The target is an EfeO-type cupredoxin-like domain-containing protein from an Actinomycetes bacterium.

Target sequence: MRDDPVSLHRRRRLARWAVLGLSLALLCPACSDTHSARPGSVTDVAVKDFHIGPGKTHVSAGQVAFRVHNGGPSTHEFVVARTDLGDADLPLGPDGLSVDEDSPQIHVVTEDSELDIGESRVLVASLPPGHYVFYCNLEGHYLGGMHASLVVS

Starting design, a 66-residue minibinder: DKEELLEMMRRAAKIYLKQNKDATFEQLIEFIKNFLKVLEKYLEEGEIDAEEKKEAFDEFKKEFKQ

Structure prediction before any mutation:
Amino acid sequence: MRDDPVSLHRRRRLARWAVLGLSLALLCPACSDTHSARPGSVTDVAVKDFHIGPGKTHVSAGQVAFRVHNGGPSTHEFVVARTDLGDADLPLGPDGLSVDEDSPQIHVVTEDSELDIGESRVLVASLPPGHYVFYCNLEGHYLGGMHASLVVS
Amino acid sequence: DKEELLEMMRRAAKIYLKQNKDATFEQLIEFIKNFLKVLEKYLEEGEIDAEEKKEAFDEFKKEFKQ
Repeated sequence: MRDDPVSLHRRRRLARWAVLGLSLALLCPACSDTHSARPGSVTDVAVKDFHIGPGKTHVSAGQVAFRVHNGGPSTHEFVVARTDLGDADLPLGPDGLSVDEDSPQIHVVTEDSELDIGESRVLVASLPPGHYVFYCNLEGHYLGGMHASLVVS
Repeated sequence: DKEELLEMMRRAAKIYLKQNKDATFEQLIEFIKNFLKVLEKYLEEGEIDAEEKKEAFDEFKKEFKQ
């Protein structure tokens, strides 16, 4: 048992995208280059001032790779969260200018808190079936249009 | 441009009003002013001058006063 019964309630701050490769030793007799589990789905995500554009709006459940590119001109965050809410319906935090990431209505799965101008990153997460949203949580960016949806099934 | 800024204000207003159903027009305008203040450094980089910002804000106010 990886989790104790007392800590069964998952910590909301941490997403675990690095999964222990339980069978990696059996699959790499000579292929050390492909040692990690392969994602079942890949989608590009374009990020820029006041826009997030995923290349796909639907992916298969399992390990998903997000190939995120920040076209600028600002630095951005890229957050992936599970929620039943629409991407334009996320609760605002106390500043009124950002998403309330402590709301019980959303569950952050993974994030990159600093995508520099022109930077590309790959984020891998294990996504069960459900509705997911993307957003940037820098002040005013969510309100300005930096949100999108993904269906995982 | 002015149309992009107006659309950003519309989006922000929709989100705010869904979560603040009792908000007055004055409260909405104060919220939008704060939103525009936060965006100010990006507007300078984004080629929107003070006249375009004022025109967009005036149009927003007319649109939402109803």

Two binder helices meet a site built from target loops and a short helix, H141 to G144. On binder helix 1, M8 rests on target F50, A12 on L143, and I15 on L92, Y142 and L143. Binder K18 forms a salt bridge with target D89, while R11 and Q19 hydrogen-bond to the target backbone. On binder helix 2, F31, F35, V38 and L39 cover target L143, G140, G144, E139 and F50, and Y42 lies against F50, S74 and H141.

All structures and effects described here are computed predictions about the interface, not measurements. Each variant carries binder mutations made on the parent, the best design so far.

## Position 11

Is R11->Y expected to be affinity-enhancing or affinity-reducing? It is expected to be reducing. In the parent, R11 hydrogen-bonds to the backbone of target G144, whereas the variant has no reliable pose to inspect. A rigid aromatic ring may fit poorly where a flexible side chain lay. R11 stays.

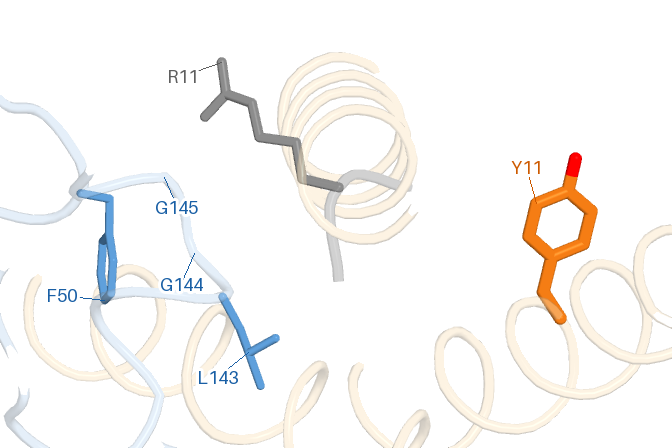
R11->Y laid onto the parent's pose near target F50, L143, G144 and G145, with the old side chain gray, the new one orange and target residues blue. Dashes in these pictures mark polar contacts in a single prediction; some don't hold up in repeat predictions, and the text doesn't count them.

## Position 42

Does Y42->D strengthen or weaken the modelled complex? It strengthens it greatly. The tyrosine lies against target F50, S74 and H141 and hydrogen-bonds to H141. Aspartate gives up the F50 contact but bonds to both S74 and H141. Elsewhere, binder A12 gains a backbone hydrogen bond with target L143 and V38 reaches L97, though Q19 leaves P91.

A short hydrogen-bond acceptor seems to suit this polar spot, even with the like charge of target D49 nearby. This variant becomes the parent.

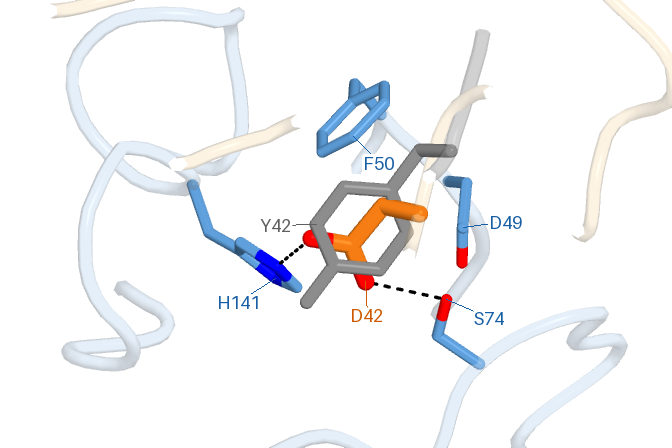
Y42->D with target D49, F50, S74 and H141.

## Positions 46 and 53

Is the G46->N, K53->Q variant worth synthesizing for tighter binding? Likely yes, as it is predicted to bind better. G46 only grazes target P73, while asparagine settles against it and hydrogen-bonds to target D49. Binder L43, E45 and Q19 pick up contacts with target F50, P73 and P91, respectively, and the A12 backbone bond goes.

Position 53, on helix 3, has no lasting target contact either way, so N46 is the likelier contributor, though it is not tested alone. Both mutations are carried forward.

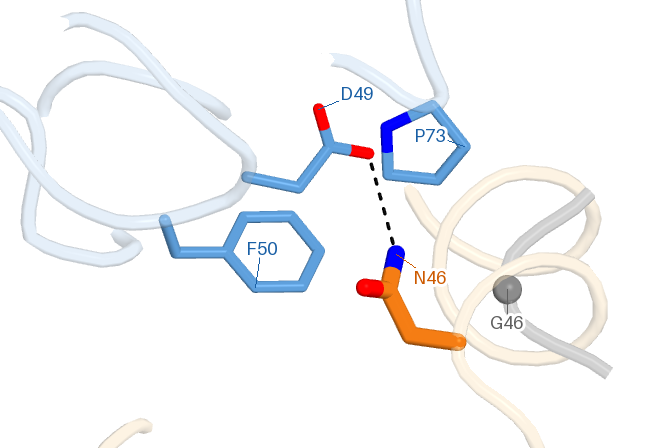
G46->N with target D49, F50 and P73.

## Position 19

Would you expect Q19->M to help this binder engage the target? No, it is predicted to hinder engagement. The glutamine amide hydrogen-bonds to the backbone of target L90 and L92. Methionine touches P91 and L92 but makes neither bond. Although the loop's side chains are hydrophobic, its exposed backbone apparently needs a polar partner. Q19 stays.

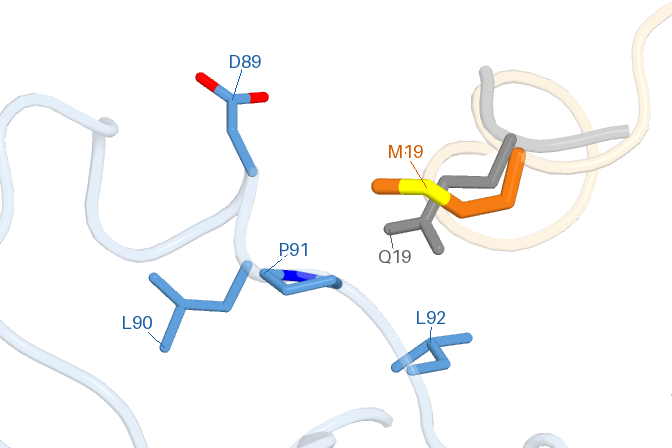
Q19->M with target D89, L90, P91 and L92.

## Positions 8 and 39

After M8->K and L39->I, does the binder bind more or less avidly? Less avidly, the prediction suggests. M8 contacts target F50 and G144, and lysine keeps only F50. L39 contacts target F50 and G140, and isoleucine keeps only G140. Binder E45 gains a hydrogen bond to target S74 but comes near the like-charged D49.

Thinner hydrophobic cover around F50 could explain the loss, but this variant cannot separate the mutations. Neither is kept.

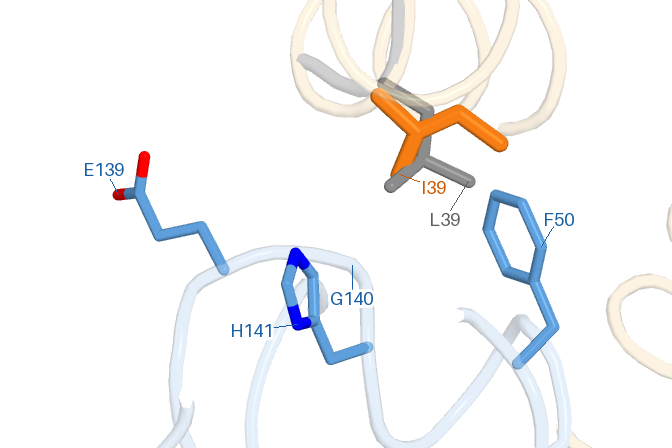
L39->I with target F50, E139, G140 and H141.

## Positions 31 and 39

Are F31->L and L39->F together expected to raise or lower affinity? They are expected to lower it sharply. Position 31 trades its contact with target L143 for one with G96, while F39 still touches F50 and G140. Binder M8 loses target G144, L43 loses F50, and Q19 loses its bond to L92.

The smaller residue may leave L143 less covered, or the larger one may push the helices out of place. The parent stands.

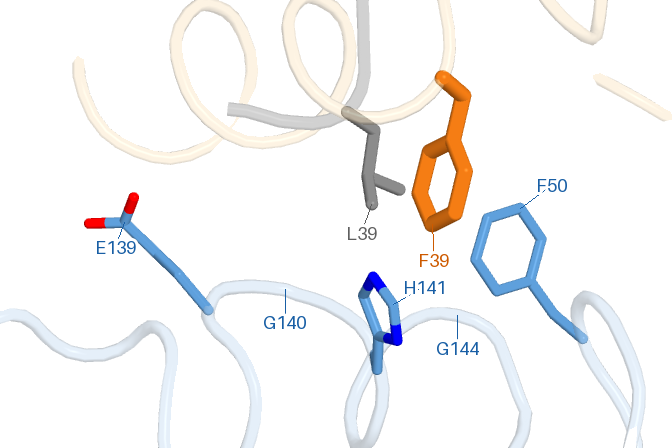
L39->F with target F50, E139, G140, H141 and G144.

## Position 39

Does L39->E strengthen or weaken the predicted complex? It weakens it severely, and no dependable pose emerges. Leucine lies on target F50 and G140, which offer no compensating charge. A carboxylate there would probably be costly to bury, and might also be repelled by target E139. L39 stays.

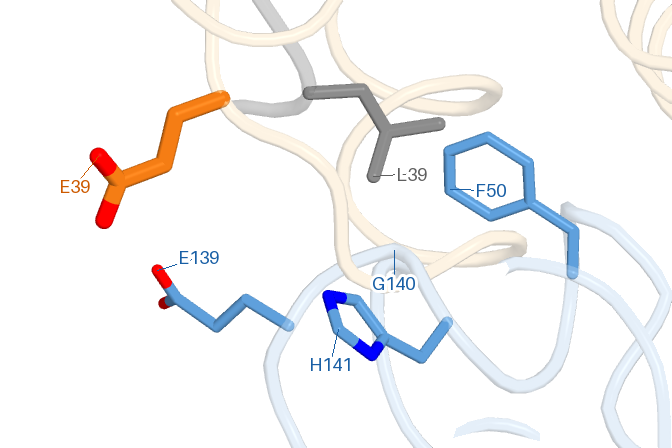
L39->E laid onto the parent's pose near target F50, E139, G140 and H141.

## Positions 45 and 64

Is the E45->K, F64->E variant worth making if the goal is tighter binding? Likely yes, since its predicted binding improves. Position 45 touches target P73 before and after, and position 64 on helix 3 stays clear of steady contact, so the contacts do not explain the gain. Lysine might be more comfortable than glutamate near target D49, but no salt bridge appears. Both mutations join the parent.

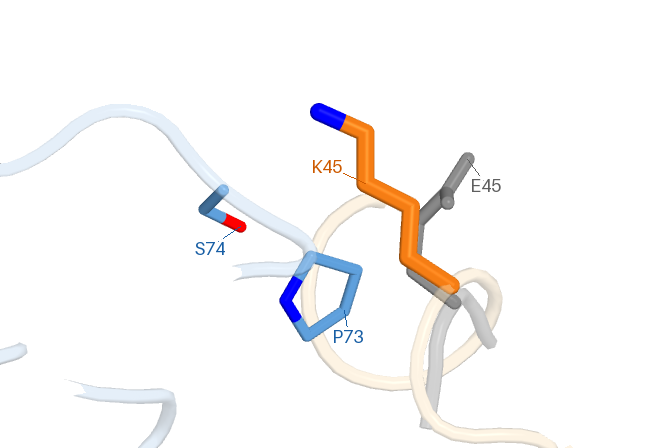
E45->K with target P73 and S74.

## Positions 19 and 46

Would you expect Q19->F with N46->Q to help engagement? No, the pair is predicted to hinder it badly, leaving the binder's placement uncertain. Phenylalanine cannot replace the bonds from Q19 to the backbone of target L90 and L92, much as methionine could not. Glutamine keeps the amide of N46, but its extra length may misalign it with target D49. Either could be responsible, and neither is kept.

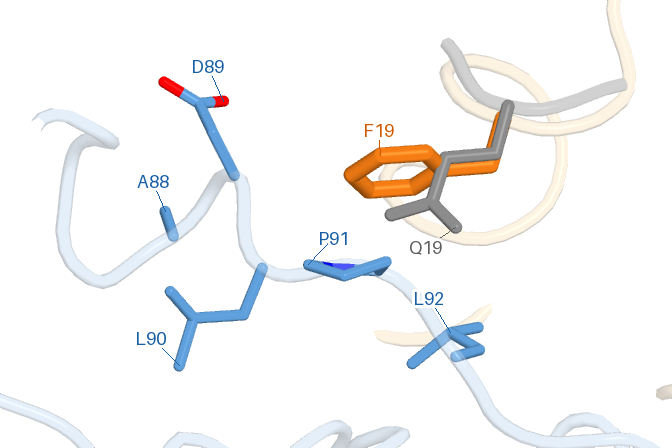
Q19->F with target A88, D89, L90, P91 and L92.

## Positions 35 and 46

With F35->H and N46->D, does the binder hold the target more or less avidly? Far less avidly in the prediction, which yields no trustworthy pose. F35 covers target G140, L143 and G144, a patch where a smaller, more polar ring may serve less well. Aspartate at 46 would replace a hydrogen-bond donor to target D49 with a like charge. The two effects cannot be separated, and the parent is retained.

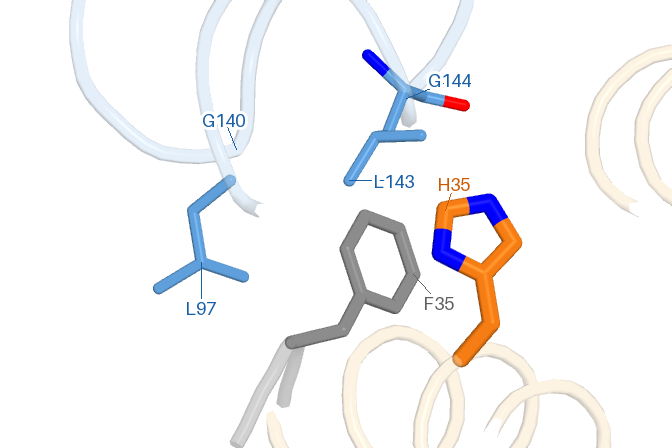
F35->H laid onto the parent's pose near target L97, G140, L143 and G144.

## Position 39 on its own

Is L39->I expected to be affinity-enhancing or affinity-reducing? It is expected to be neither. Isoleucine keeps target G140 and lets go of F50, which binder N46 now touches. A similarly sized aliphatic residue seems acceptable here. That points to M8->K as the likelier cause of the earlier paired loss, although the parent has changed since. L39 remains.

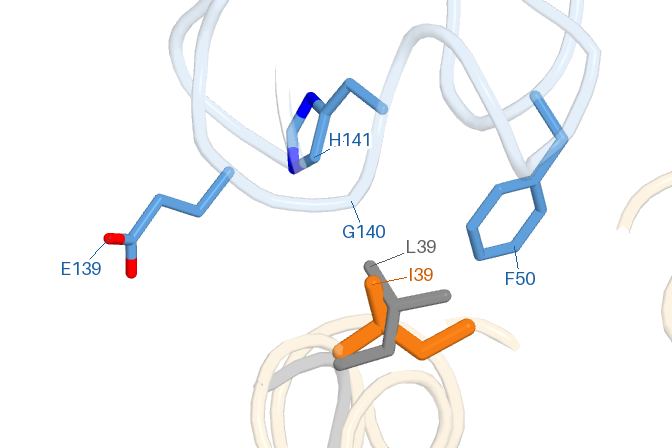
L39->I with target F50, E139, G140 and H141.

## Positions 42 and 43

Do D42->E and L43->W strengthen or weaken the modelled complex? They weaken it greatly. Glutamate keeps the hydrogen bond to target S74 but loses the bond to H141 and the F50 contact that D42 makes in this parent. Unlike L43, tryptophan finds no stable hold on F50 or any other target residue.

Both replacements may be too large for their places, though neither is isolated. The parent is unchanged.

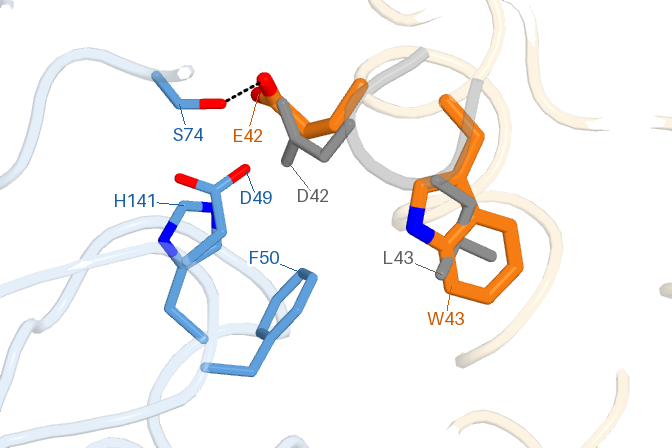
D42->E and L43->W with target D49, F50, S74 and H141.

## Positions 8 and 40

Is the M8->I, E40->L variant worth synthesizing for tighter binding? No, it is predicted to bind much worse. Isoleucine touches target F50 and G144 as methionine does, and position 40 makes no consistent target contact in either form. Binder R11 and A12 gain hydrogen bonds to the target backbone, but I15, Q19 and V38 lose their contacts with target L92, P91 and L97, respectively.

The binder may be tilting away from that loop, though which mutation would cause this is unclear. Both are dropped.

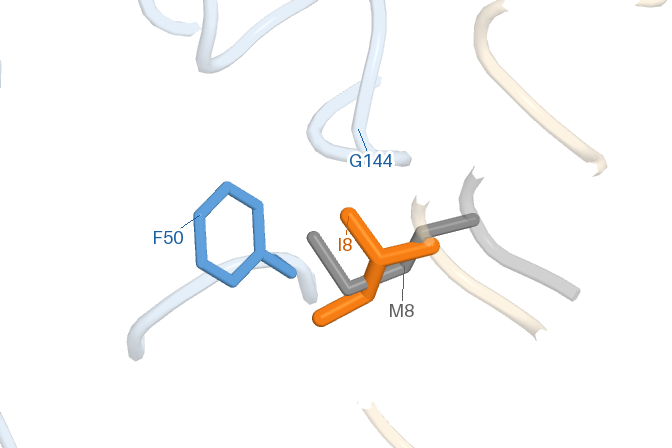
M8->I with target F50 and G144.

## Position 38

Would you expect V38->T to help the binder engage the target? No, predicted engagement is about the same. Threonine has nearly the shape of valine and keeps its contacts with target L97 and E139. This spot seems to tolerate a hydroxyl without rewarding it. V38 stays.

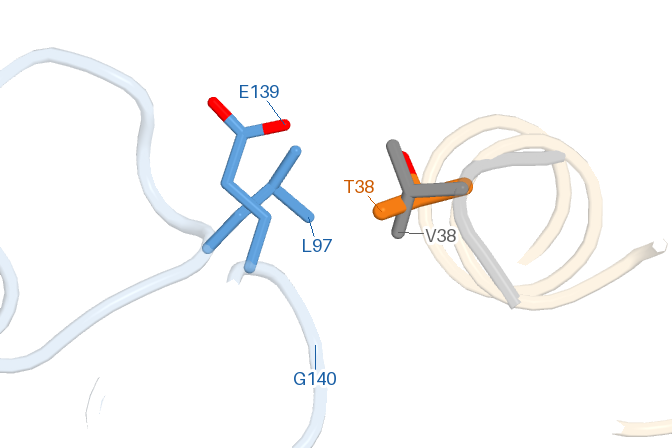
V38->T with target L97, E139 and G140.

## Positions 11 and 35

After R11->S and F35->Y, is binding more or less avid? Apparently neither, as computed binding looks unchanged. Serine hydrogen-bonds to the backbone of target L143, where arginine used G144. Tyrosine still lies on G140 and L143 and adds bonds to the backbone of G140 and G144. Binder A12 also regains its backbone bond with target L143.

The new bonds may only repay the cost of shedding water, or the mutations may offset each other. Neither is adopted.

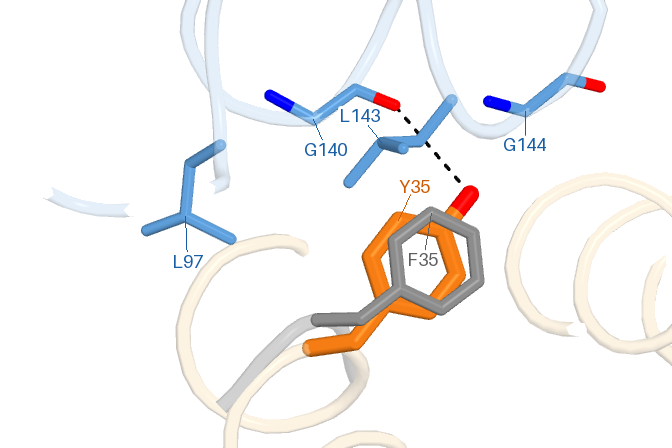
F35->Y with target L97, G140, L143 and G144.

## Positions 42 and 45

Are D42->Y and K45->E expected to enhance or reduce affinity? They are expected to reduce it greatly. Both restore starting residues. Tyrosine lies against target D49 and F50 without the bonds to S74 and H141, and E45 only brushes P73. Binder L43 loses target F50, and N46 loses its hold on D49.

The bulky ring plausibly keeps this end of the helix from seating, in line with the earlier result at 42, though E45 may contribute. D42 and K45 stay.

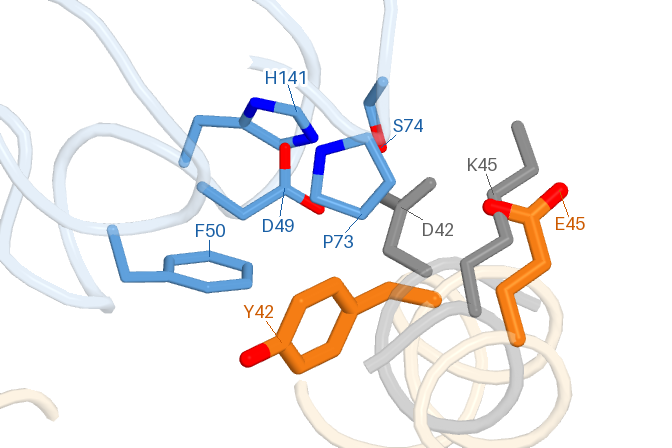
D42->Y and K45->E with target D49, F50, P73, S74 and H141.

## Positions 38 and 43

Do V38->P and L43->I strengthen or weaken the predicted complex? They weaken it drastically, and no credible pose is found. In the parent, V38 meets target L97 and E139, and L43 meets F50. Proline lacks the backbone NH a helix needs and may distort helix 2, although isoleucine's share is unknown. Neither is kept.

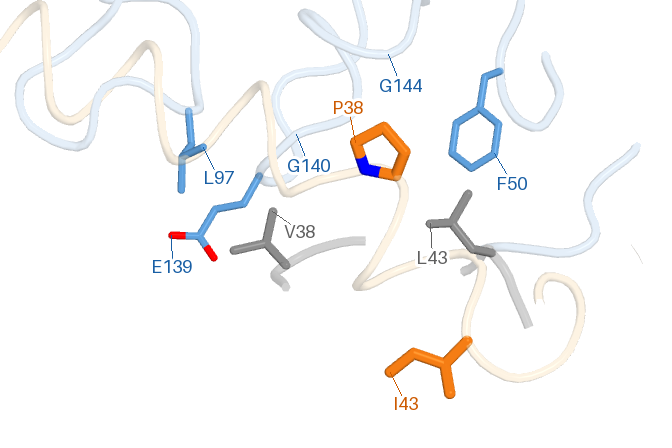
V38->P and L43->I laid onto the parent's pose near target F50, L97, E139, G140 and G144.

## What the target wants

The best design carries Y42->D, E45->K, G46->N, K53->Q and F64->E. It is predicted to bind far better than the start, with a confidently modelled interface.

Final sequence: DKEELLEMMRRAAKIYLKQNKDATFEQLIEFIKNFLKVLEKDLEKNEIDAEEQKEAFDEFKKEEKQ

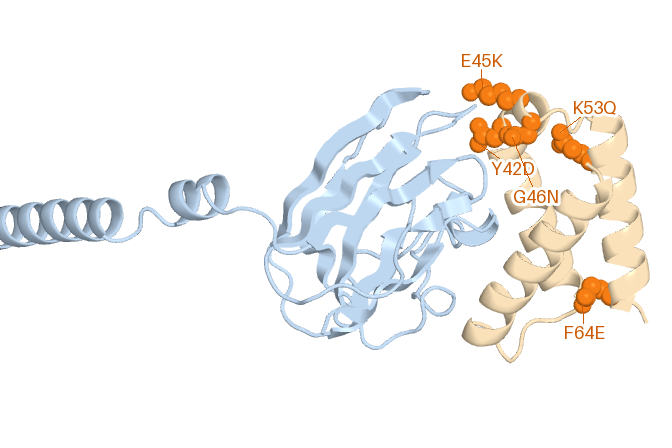
The final complex, with the target pale blue, the binder pale orange and side chains that differ from the start as orange spheres.

The predictions favor a hydrophobic center, with binder M8, L39 and L43 around target F50, and A12, I15, F31 and F35 around target L143. Isoleucine is tolerated at 39, threonine at 38, and tyrosine at 35 when paired with serine at 11.

Around that center, they favor polar side chains of the right reach. Binder D42, the clearest single gain, bonds to target S74 and H141. N46 bonds to target D49, and Q19 to the backbone of L90 and L92. K45 beside target P73 is favored only as part of a pair, and the salt bridge from K18 to target D89 is present but untested.

The predictions argue against an acid at binder position 39, tyrosine at 11 or 42, and a nonpolar residue at 19. Less certainly, because the evidence comes from paired mutations, they also discourage replacing M8, shrinking F31 or F35, enlarging residues 39, 42, 43 or 46, placing an acid at 46, and putting proline in helix 2.